Target: NAD/NADP transhydrogenase alpha subunit

Target sequence: MPAVNFKLRWPDGQEMSGYSPSTIIYEHLCAGSSYALEDFILRAENALNAASERVKDVKGFYCSSAMDTLSALRYHARGFEGGQVQILDMQTAHAGQVNSGWSSF

Starting binder sequence: GITLRITFDEEENTYILQIRHRGRLLTIRAEADDDDDNFVAFEISRRGREEVLDFPANADSELMERHQRRIARILRRILQ

Modelled complex:
Amino acid sequence: MPAVNFKLRWPDGQEMSGYSPSTIIYEHLCAGSSYALEDFILRAENALNAASERVKDVKGFYCSSAMDTLSALRYHARGFEGGQVQILDMQTAHAGQVNSGWSSF
Amino acid sequence: GITLRITFDEEENTYILQIRHRGRLLTIRAEADDDDDNFVAFEISRRGREEVLDFPANADSELMERHQRRIARILRRILQ
């Protein structure tokens, strides 16, 4: 089940990265397109909820990284009254082998 | 705070999440899924509740740090 990494630009020009655990997000957002803020949030909600439901159907758990992305998008959107959100890039991610050093939080 | 590391054991095809919290080390293992999955899922049980700590297998460094921070927040809640 391929994931999608995407990048967007908020109305103030700030960029943000997001993660979807399913390619369903391509049915809702297009790379290069711009959306009114409210329309973008509705599309993102639909896409990330559908992606999380697909993970639940396939793996038996709700994907927390999809819900984290949605929460981050909703939180950041509260800072704007309107404007356009541009999708800068969308890339299907394939399985890799994660390795990290120790990180403190 | 929480200190964590994710490594991969190639011989067992398994991801390993190591967590240091309050001087203790916790290790959680998750078998890699070769069937087109692009994330790793660590299962941890607390207070009769199962939590899944999912992690992107192939994200850029900004996304990786954000997800590690998210996992740390969940672990603080779980390991209180």

Every structure and outcome here reflects a computed view of the interface, and none came from a lab experiment.

## Candidate 1: D35N

D35N was predicted to be tolerated, ranking about level with the starting design. The binder's D35, in a loop, had made a backbone-to-backbone hydrogen bond with the target's M1, which asparagine only grazed. Neither that bond nor the negative charge seemed to matter much. The starting design remained the baseline.

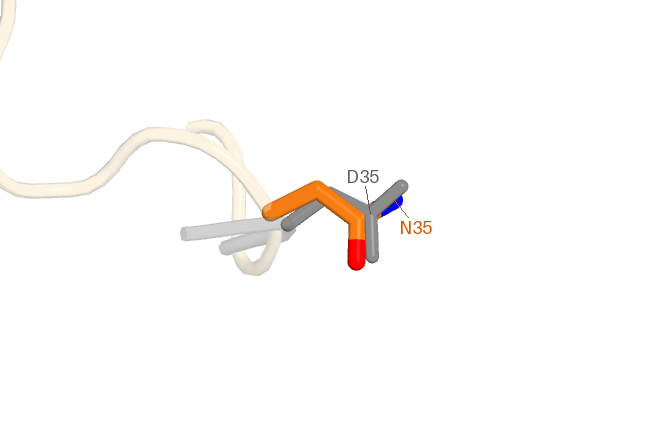
D35N, with no target residue near enough to draw; close-ups show old side chains in gray, new ones in orange and target residues in blue. Dashes in these pictures mark polar contacts in a single prediction; the text counts only contacts that most of the models share.

## Candidate 2: R66Q

R66Q was expected to leave affinity essentially unchanged. In the binder's helix, R66 had formed a salt bridge with the target's D68 and a hydrogen bond to the backbone of its S17. The shorter, neutral glutamine kept only faint contact with the target's D68 and A72, suggesting that both interactions were dispensable. The mutation was not kept.

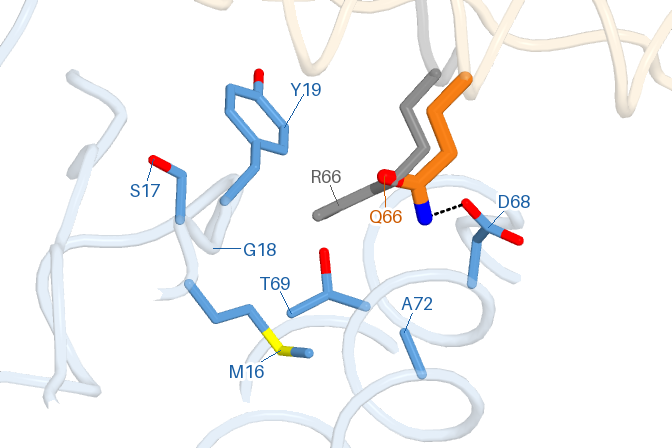
R66Q beside the target's S17, D68 and A72.

## Candidate 3: A41F and N58G

The pair A41F and N58G was predicted to improve binding. On the binder's fourth strand, A41 had packed against the target's F61, and the larger phenylalanine reached K59 as well. An aromatic ring suits both another ring and the hydrocarbon stem of a lysine.

In a binder loop, G58 retained the backbone hydrogen bond to the target's N5 and exchanged asparagine's bond to the H94 backbone for a backbone pairing with the target's Q97. Glycine's flexibility may have allowed this. Neither mutation was tested alone, and both entered the new baseline.

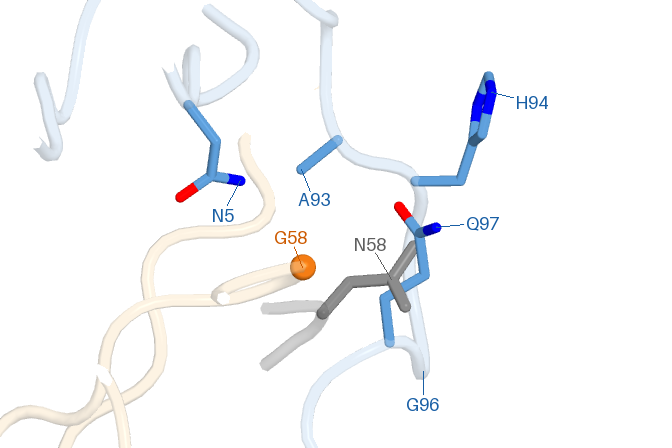
N58G with the target's N5, H94 and Q97.

## Candidate 4: N38Q and R66W

Combining N38Q with R66W was predicted to be severely damaging, and no reliable bound arrangement emerged. The binder's loop residue N38 had nestled against the target's P2, A3, A93 and H94, hydrogen bonding to the backbones of A3 and A93. Glutamine's extra carbon may have pushed the amide out of register.

Tryptophan removed the salt bridge from the binder's R66 to the target's D68. Glutamine had done so harmlessly, so any harm here more likely came from bulk. Both mutations were dropped.

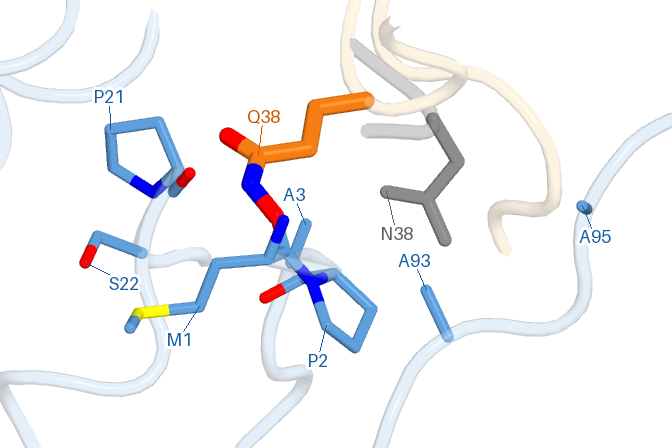
N38Q near the target's P2, A3 and A93.

## Candidate 5: F41Y and D54S

With F41Y and D54S, the design ranked far lower and could not be placed on the target with confidence. The binder's F41 had lain against the target's K59 and F61, and tyrosine added only a hydroxyl. On the binder's fifth strand, D54 had hydrogen bonded to the backbones and side chains of the target's S64 and S65. A carboxylate can accept several such bonds at once, which a short serine would struggle to match. That made D54S the likelier cause, though it was not isolated. The baseline stood.

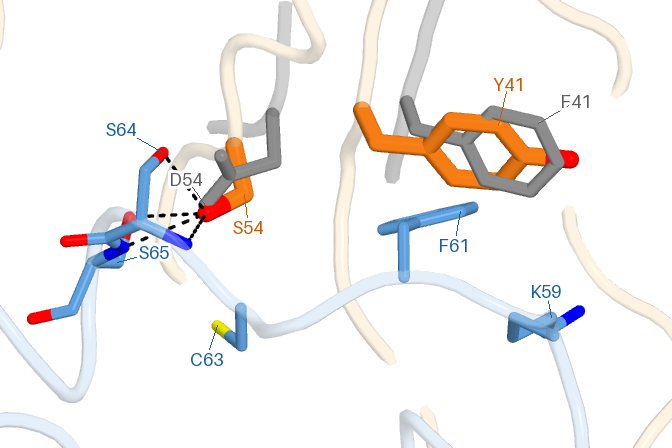
D54S and F41Y with the target's K59, F61, S64 and S65.

## Candidate 6: I6F and D33E

Together, I6F and D33E were expected to reduce affinity. On the binder's first strand, I6 had packed on the target's V98 and hydrogen bonded through its backbone to S100. Phenylalanine still met V98 but lost the bonds, perhaps because the ring displaced the strand. In a binder loop, E33 preserved aspartate's salt bridge with the target's K59. The contacts thus pointed toward I6F without settling the matter, and neither mutation was retained.

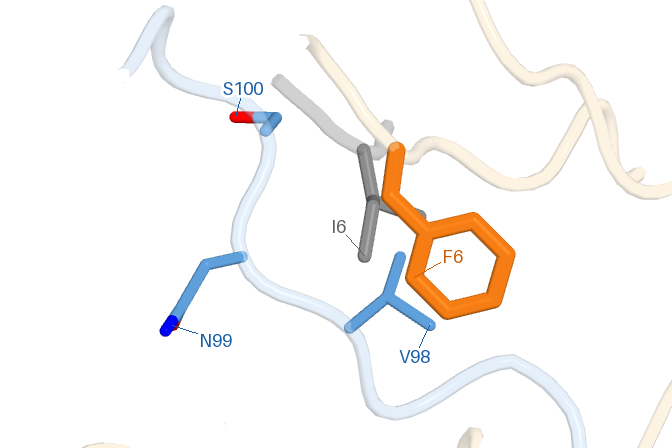
I6F alongside the target's V98, N99 and S100.

## Candidate 7: F55H and A57Y

F55H with A57Y was predicted to impair binding greatly. Position 55, on the binder's fifth strand, made only marginal target contact as either residue. In the following loop, Y57 packed against the target's H94 and A95 but lacked alanine's backbone hydrogen bond to the target's N5. The large ring may have shifted the loop, or the more polar histidine may have unsettled the binder's own packing. The pair was discarded.

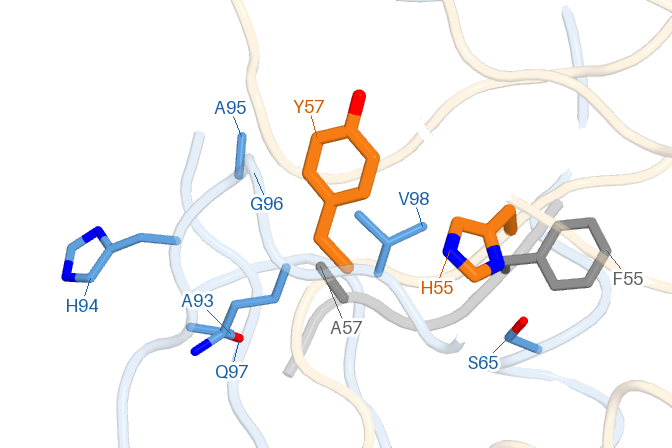
A57Y and F55H near the target's S65, H94, A95 and V98.

## Candidate 8: F41Y and H67R

F41Y paired with H67R was expected to enhance affinity. The binder's Y41 packed on the target's K59 and F61, just as phenylalanine had. In the binder's helix, H67 had simply rested against the target's S65 and D68. Arginine added packing on S64, a hydrogen bond to S65 and a salt bridge with D68, as suits a long, positive side chain facing hydroxyls and an acid.

The new contacts suggested a role for R67, although the two mutations were not separated. Both joined the baseline, and the presence of Y41 strengthened the suspicion against D54S in candidate 5.

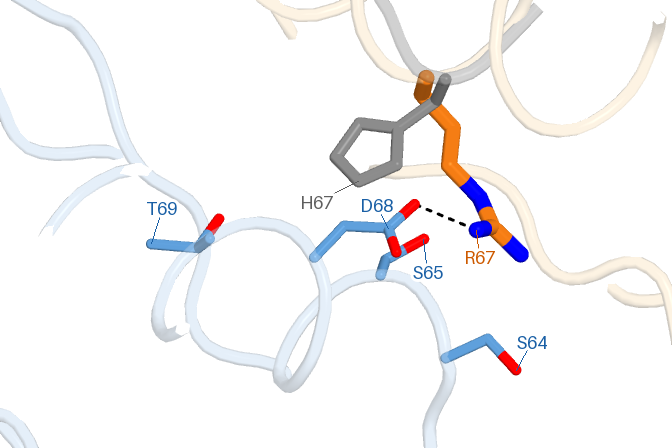
H67R with the target's S64, S65 and D68.

## Candidate 9: N38D

On its own, N38D was predicted to be advantageous. In this baseline, the binder's N38 only brushed the target's A95. Aspartate packed against the target's H94 and A95 and hydrogen bonded to the A95 backbone. It is about the size of asparagine but a stronger hydrogen bond acceptor, which plausibly helped it engage this loop. The mutation was carried forward.

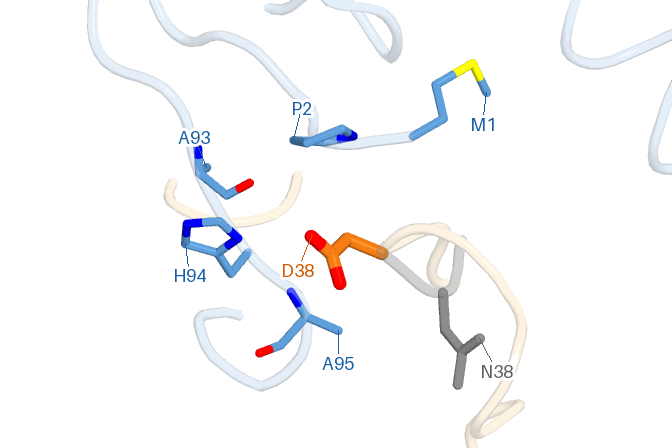
N38D next to the target's H94 and A95.

## Candidate 10: T3M

The T3M candidate ranked much lower than the baseline. On the binder's first strand, T3 had packed on the target's W102 and hydrogen bonded to S104. Methionine touched both but had no hydroxyl to make the bond. Threonine's branched shape also favors strands, so the change may have loosened the pairing with the target's C-terminal segment. T3 stayed.

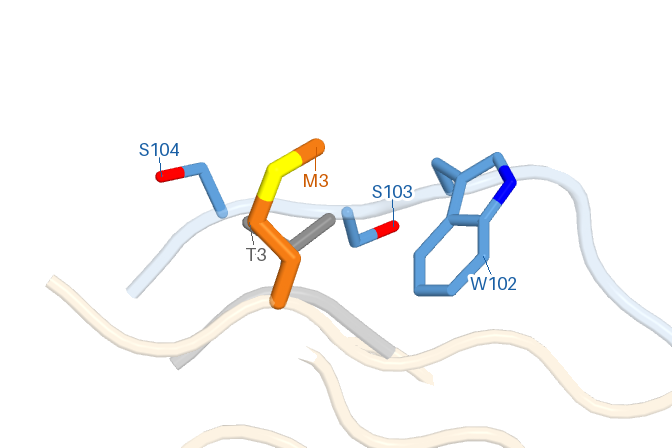
T3M facing the target's W102, S103 and S104.

## Candidate 11: A57V

A57V made no appreciable difference to predicted binding. Valine kept this binder loop's backbone hydrogen bond to the target's N5 and added packing on the target's A93 and H94. There was evidently room for a small branched side chain, but the extra contact brought no clear gain. The baseline kept alanine.

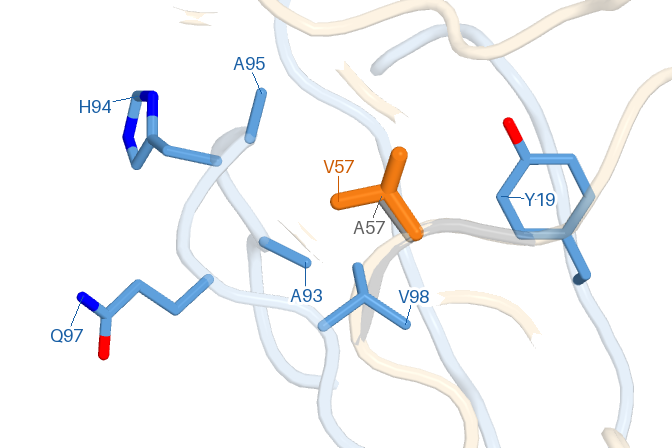
A57V beside the target's A93 and H94.

## Candidate 12: D36S and Y41F

A steep drop in affinity was expected for D36S with Y41F, which yielded no trustworthy complex. The binder's loop residue D36 had formed a salt bridge with the target's K59, which neutral serine cannot do. The binder's Y41 had packed on the target's K59 and F61, but phenylalanine had filled that role in an earlier baseline. Losing the charge was therefore a plausible cause, though the hydroxyl might also have mattered by this stage. Neither mutation was adopted.

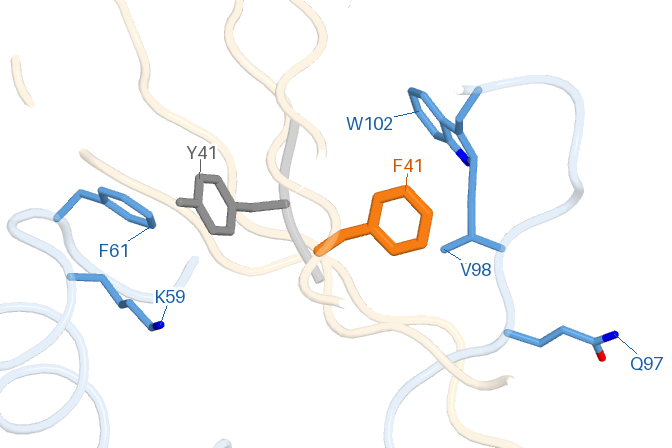
Y41F with the target's K59 and F61.

## Candidate 13: T3M and I6V

T3M combined with I6V was predicted to impair binding. The binder's M3 again lacked the hydrogen bond to the target's S104, while V6, on the same strand, preserved isoleucine's packing on the target's V98 and its bonds to S100. Given candidate 10, methionine was the probable liability. The contacts did not explain why the drop was smaller this time. The baseline was unchanged.

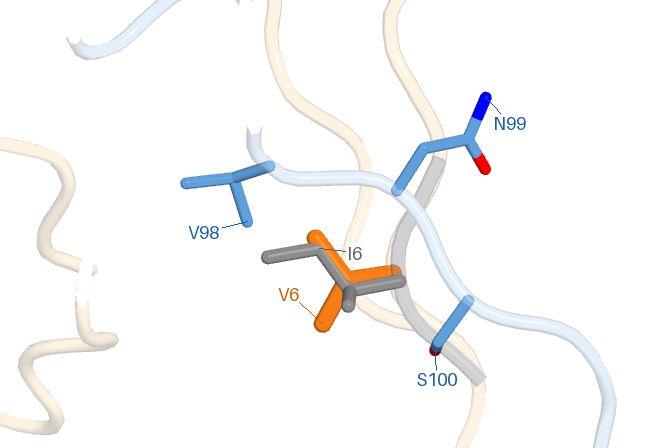
I6V against the target's V98 and S100.

## Candidate 14: I6V

Alone, I6V was predicted to be tolerated, with no real change in rank. The binder's V6 maintained the packing on the target's V98 and the backbone bonds to S100. Valine is branched and strand-favoring like isoleucine, and the missing methyl group seemed unimportant. This supported T3M as the source of the loss in candidate 13. I6 was retained.

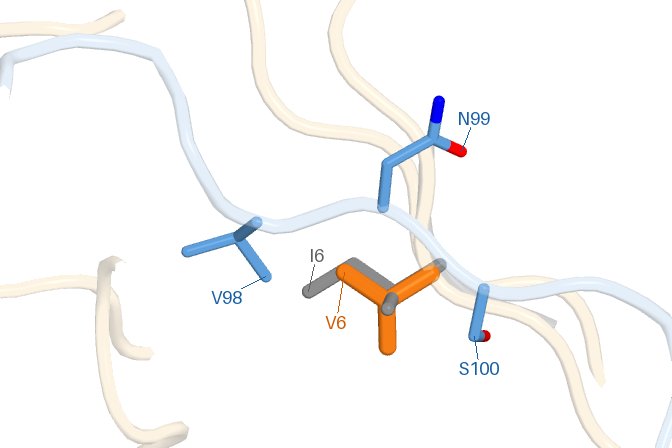
I6V with the target's V98, N99 and S100.

## Candidate 15: D54I and R76M

D54I and R76M together were predicted to be highly damaging, leaving the binder's placement uncertain. The binder's D54 had packed on the target's C63 and S64 and hydrogen bonded to S64 and S65. In the binder's helix, R76 had bonded to the backbone of the target's last residue, F105. Both replacements were nonpolar and ill-suited to those bonds, so either could have been responsible. Both were rejected.

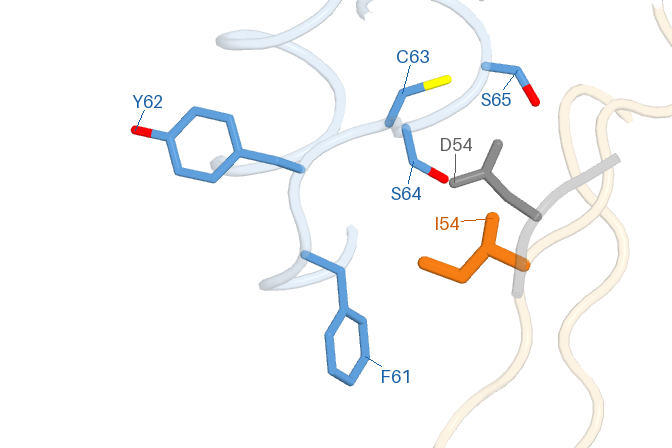
D54I near the target's C63, S64 and S65.

## Candidate 16: Y15K and D54G

The candidate carrying Y15K and D54G ranked far lower, with no convincing binding mode. On the binder's second strand, Y15 had packed on the target's A95 and V98 and hydrogen bonded to the G96 backbone. Lysine offered a charge where a ring had met nonpolar residues. Glycine at binder position 54 left no side chain to bond with the target's S64 and S65. The two effects could not be separated, and the baseline held.

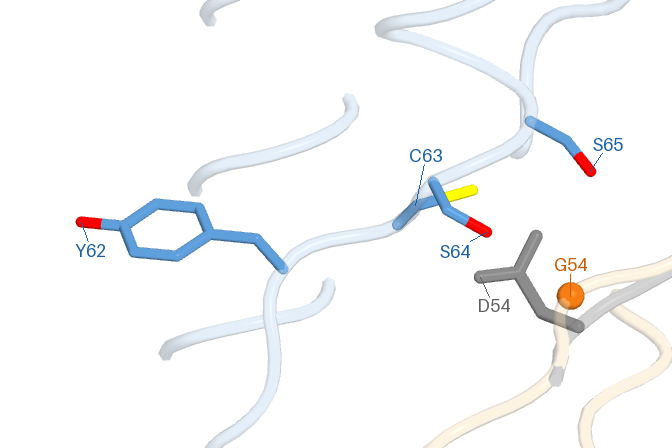
D54G beside the target's C63, S64 and S65.

## Candidate 17: D54T and R67Y

D54T with R67Y was expected to reduce affinity sharply, and the modelled complex was unreliable. The binder's D54 and R67 had both hydrogen bonded to the target's S65, with R67 also forming a salt bridge to its D68. Threonine lacks aspartate's two accepting oxygens and tyrosine lacks arginine's charge, so the pair probably weakened this polar patch from both sides. Neither was kept.

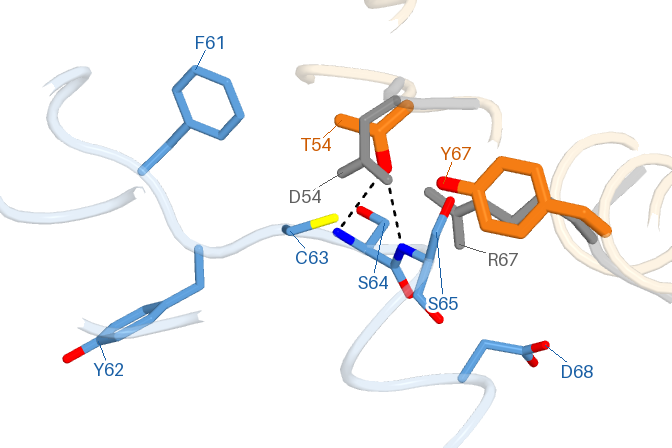
D54T and R67Y with the target's S64, S65 and D68.

## The best design and what the target favors

Candidate 9 was the best overall. It carried N38D, A41Y, N58G and H67R, ranked far higher than the start and had a confidently predicted interface.

Final binder sequence: GITLRITFDEEENTYILQIRHRGRLLTIRAEADDDDDDFVYFEISRRGREEVLDFPAGADSELMERRQRRIARILRRILQ

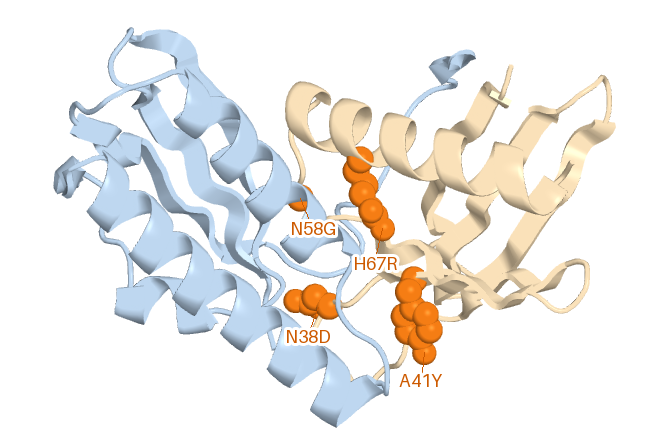
The final complex, with the target pale blue, the binder pale orange and side chains that differ from the start as orange spheres.

The predictions favored a first binder strand paired with the target's S100 to F105 segment, with threonine at position 3 bonding to the target's S104 and isoleucine or valine at 6 against its V98. For the target's K59 and F61, they favored an aromatic ring at binder position 41 and an acid at 36. Along the target's H94 to Q97 loop, the preferred binder residues were aspartate at 38, tyrosine at 15, a small residue at 57 and glycine at 58.

At the target's S64, S65 and D68, the predictions favored the binder's D54 and R67. Every candidate that replaced D54 ranked far lower, although each carried a second mutation. Binder positions 35 and 66 accepted neutral amides. The clearest single mutation to avoid was T3M, and evidence from paired mutations also argued against large rings at binder positions 6, 57 and 66, glutamine at 38, and removal of the charges at 36, 54 and 67.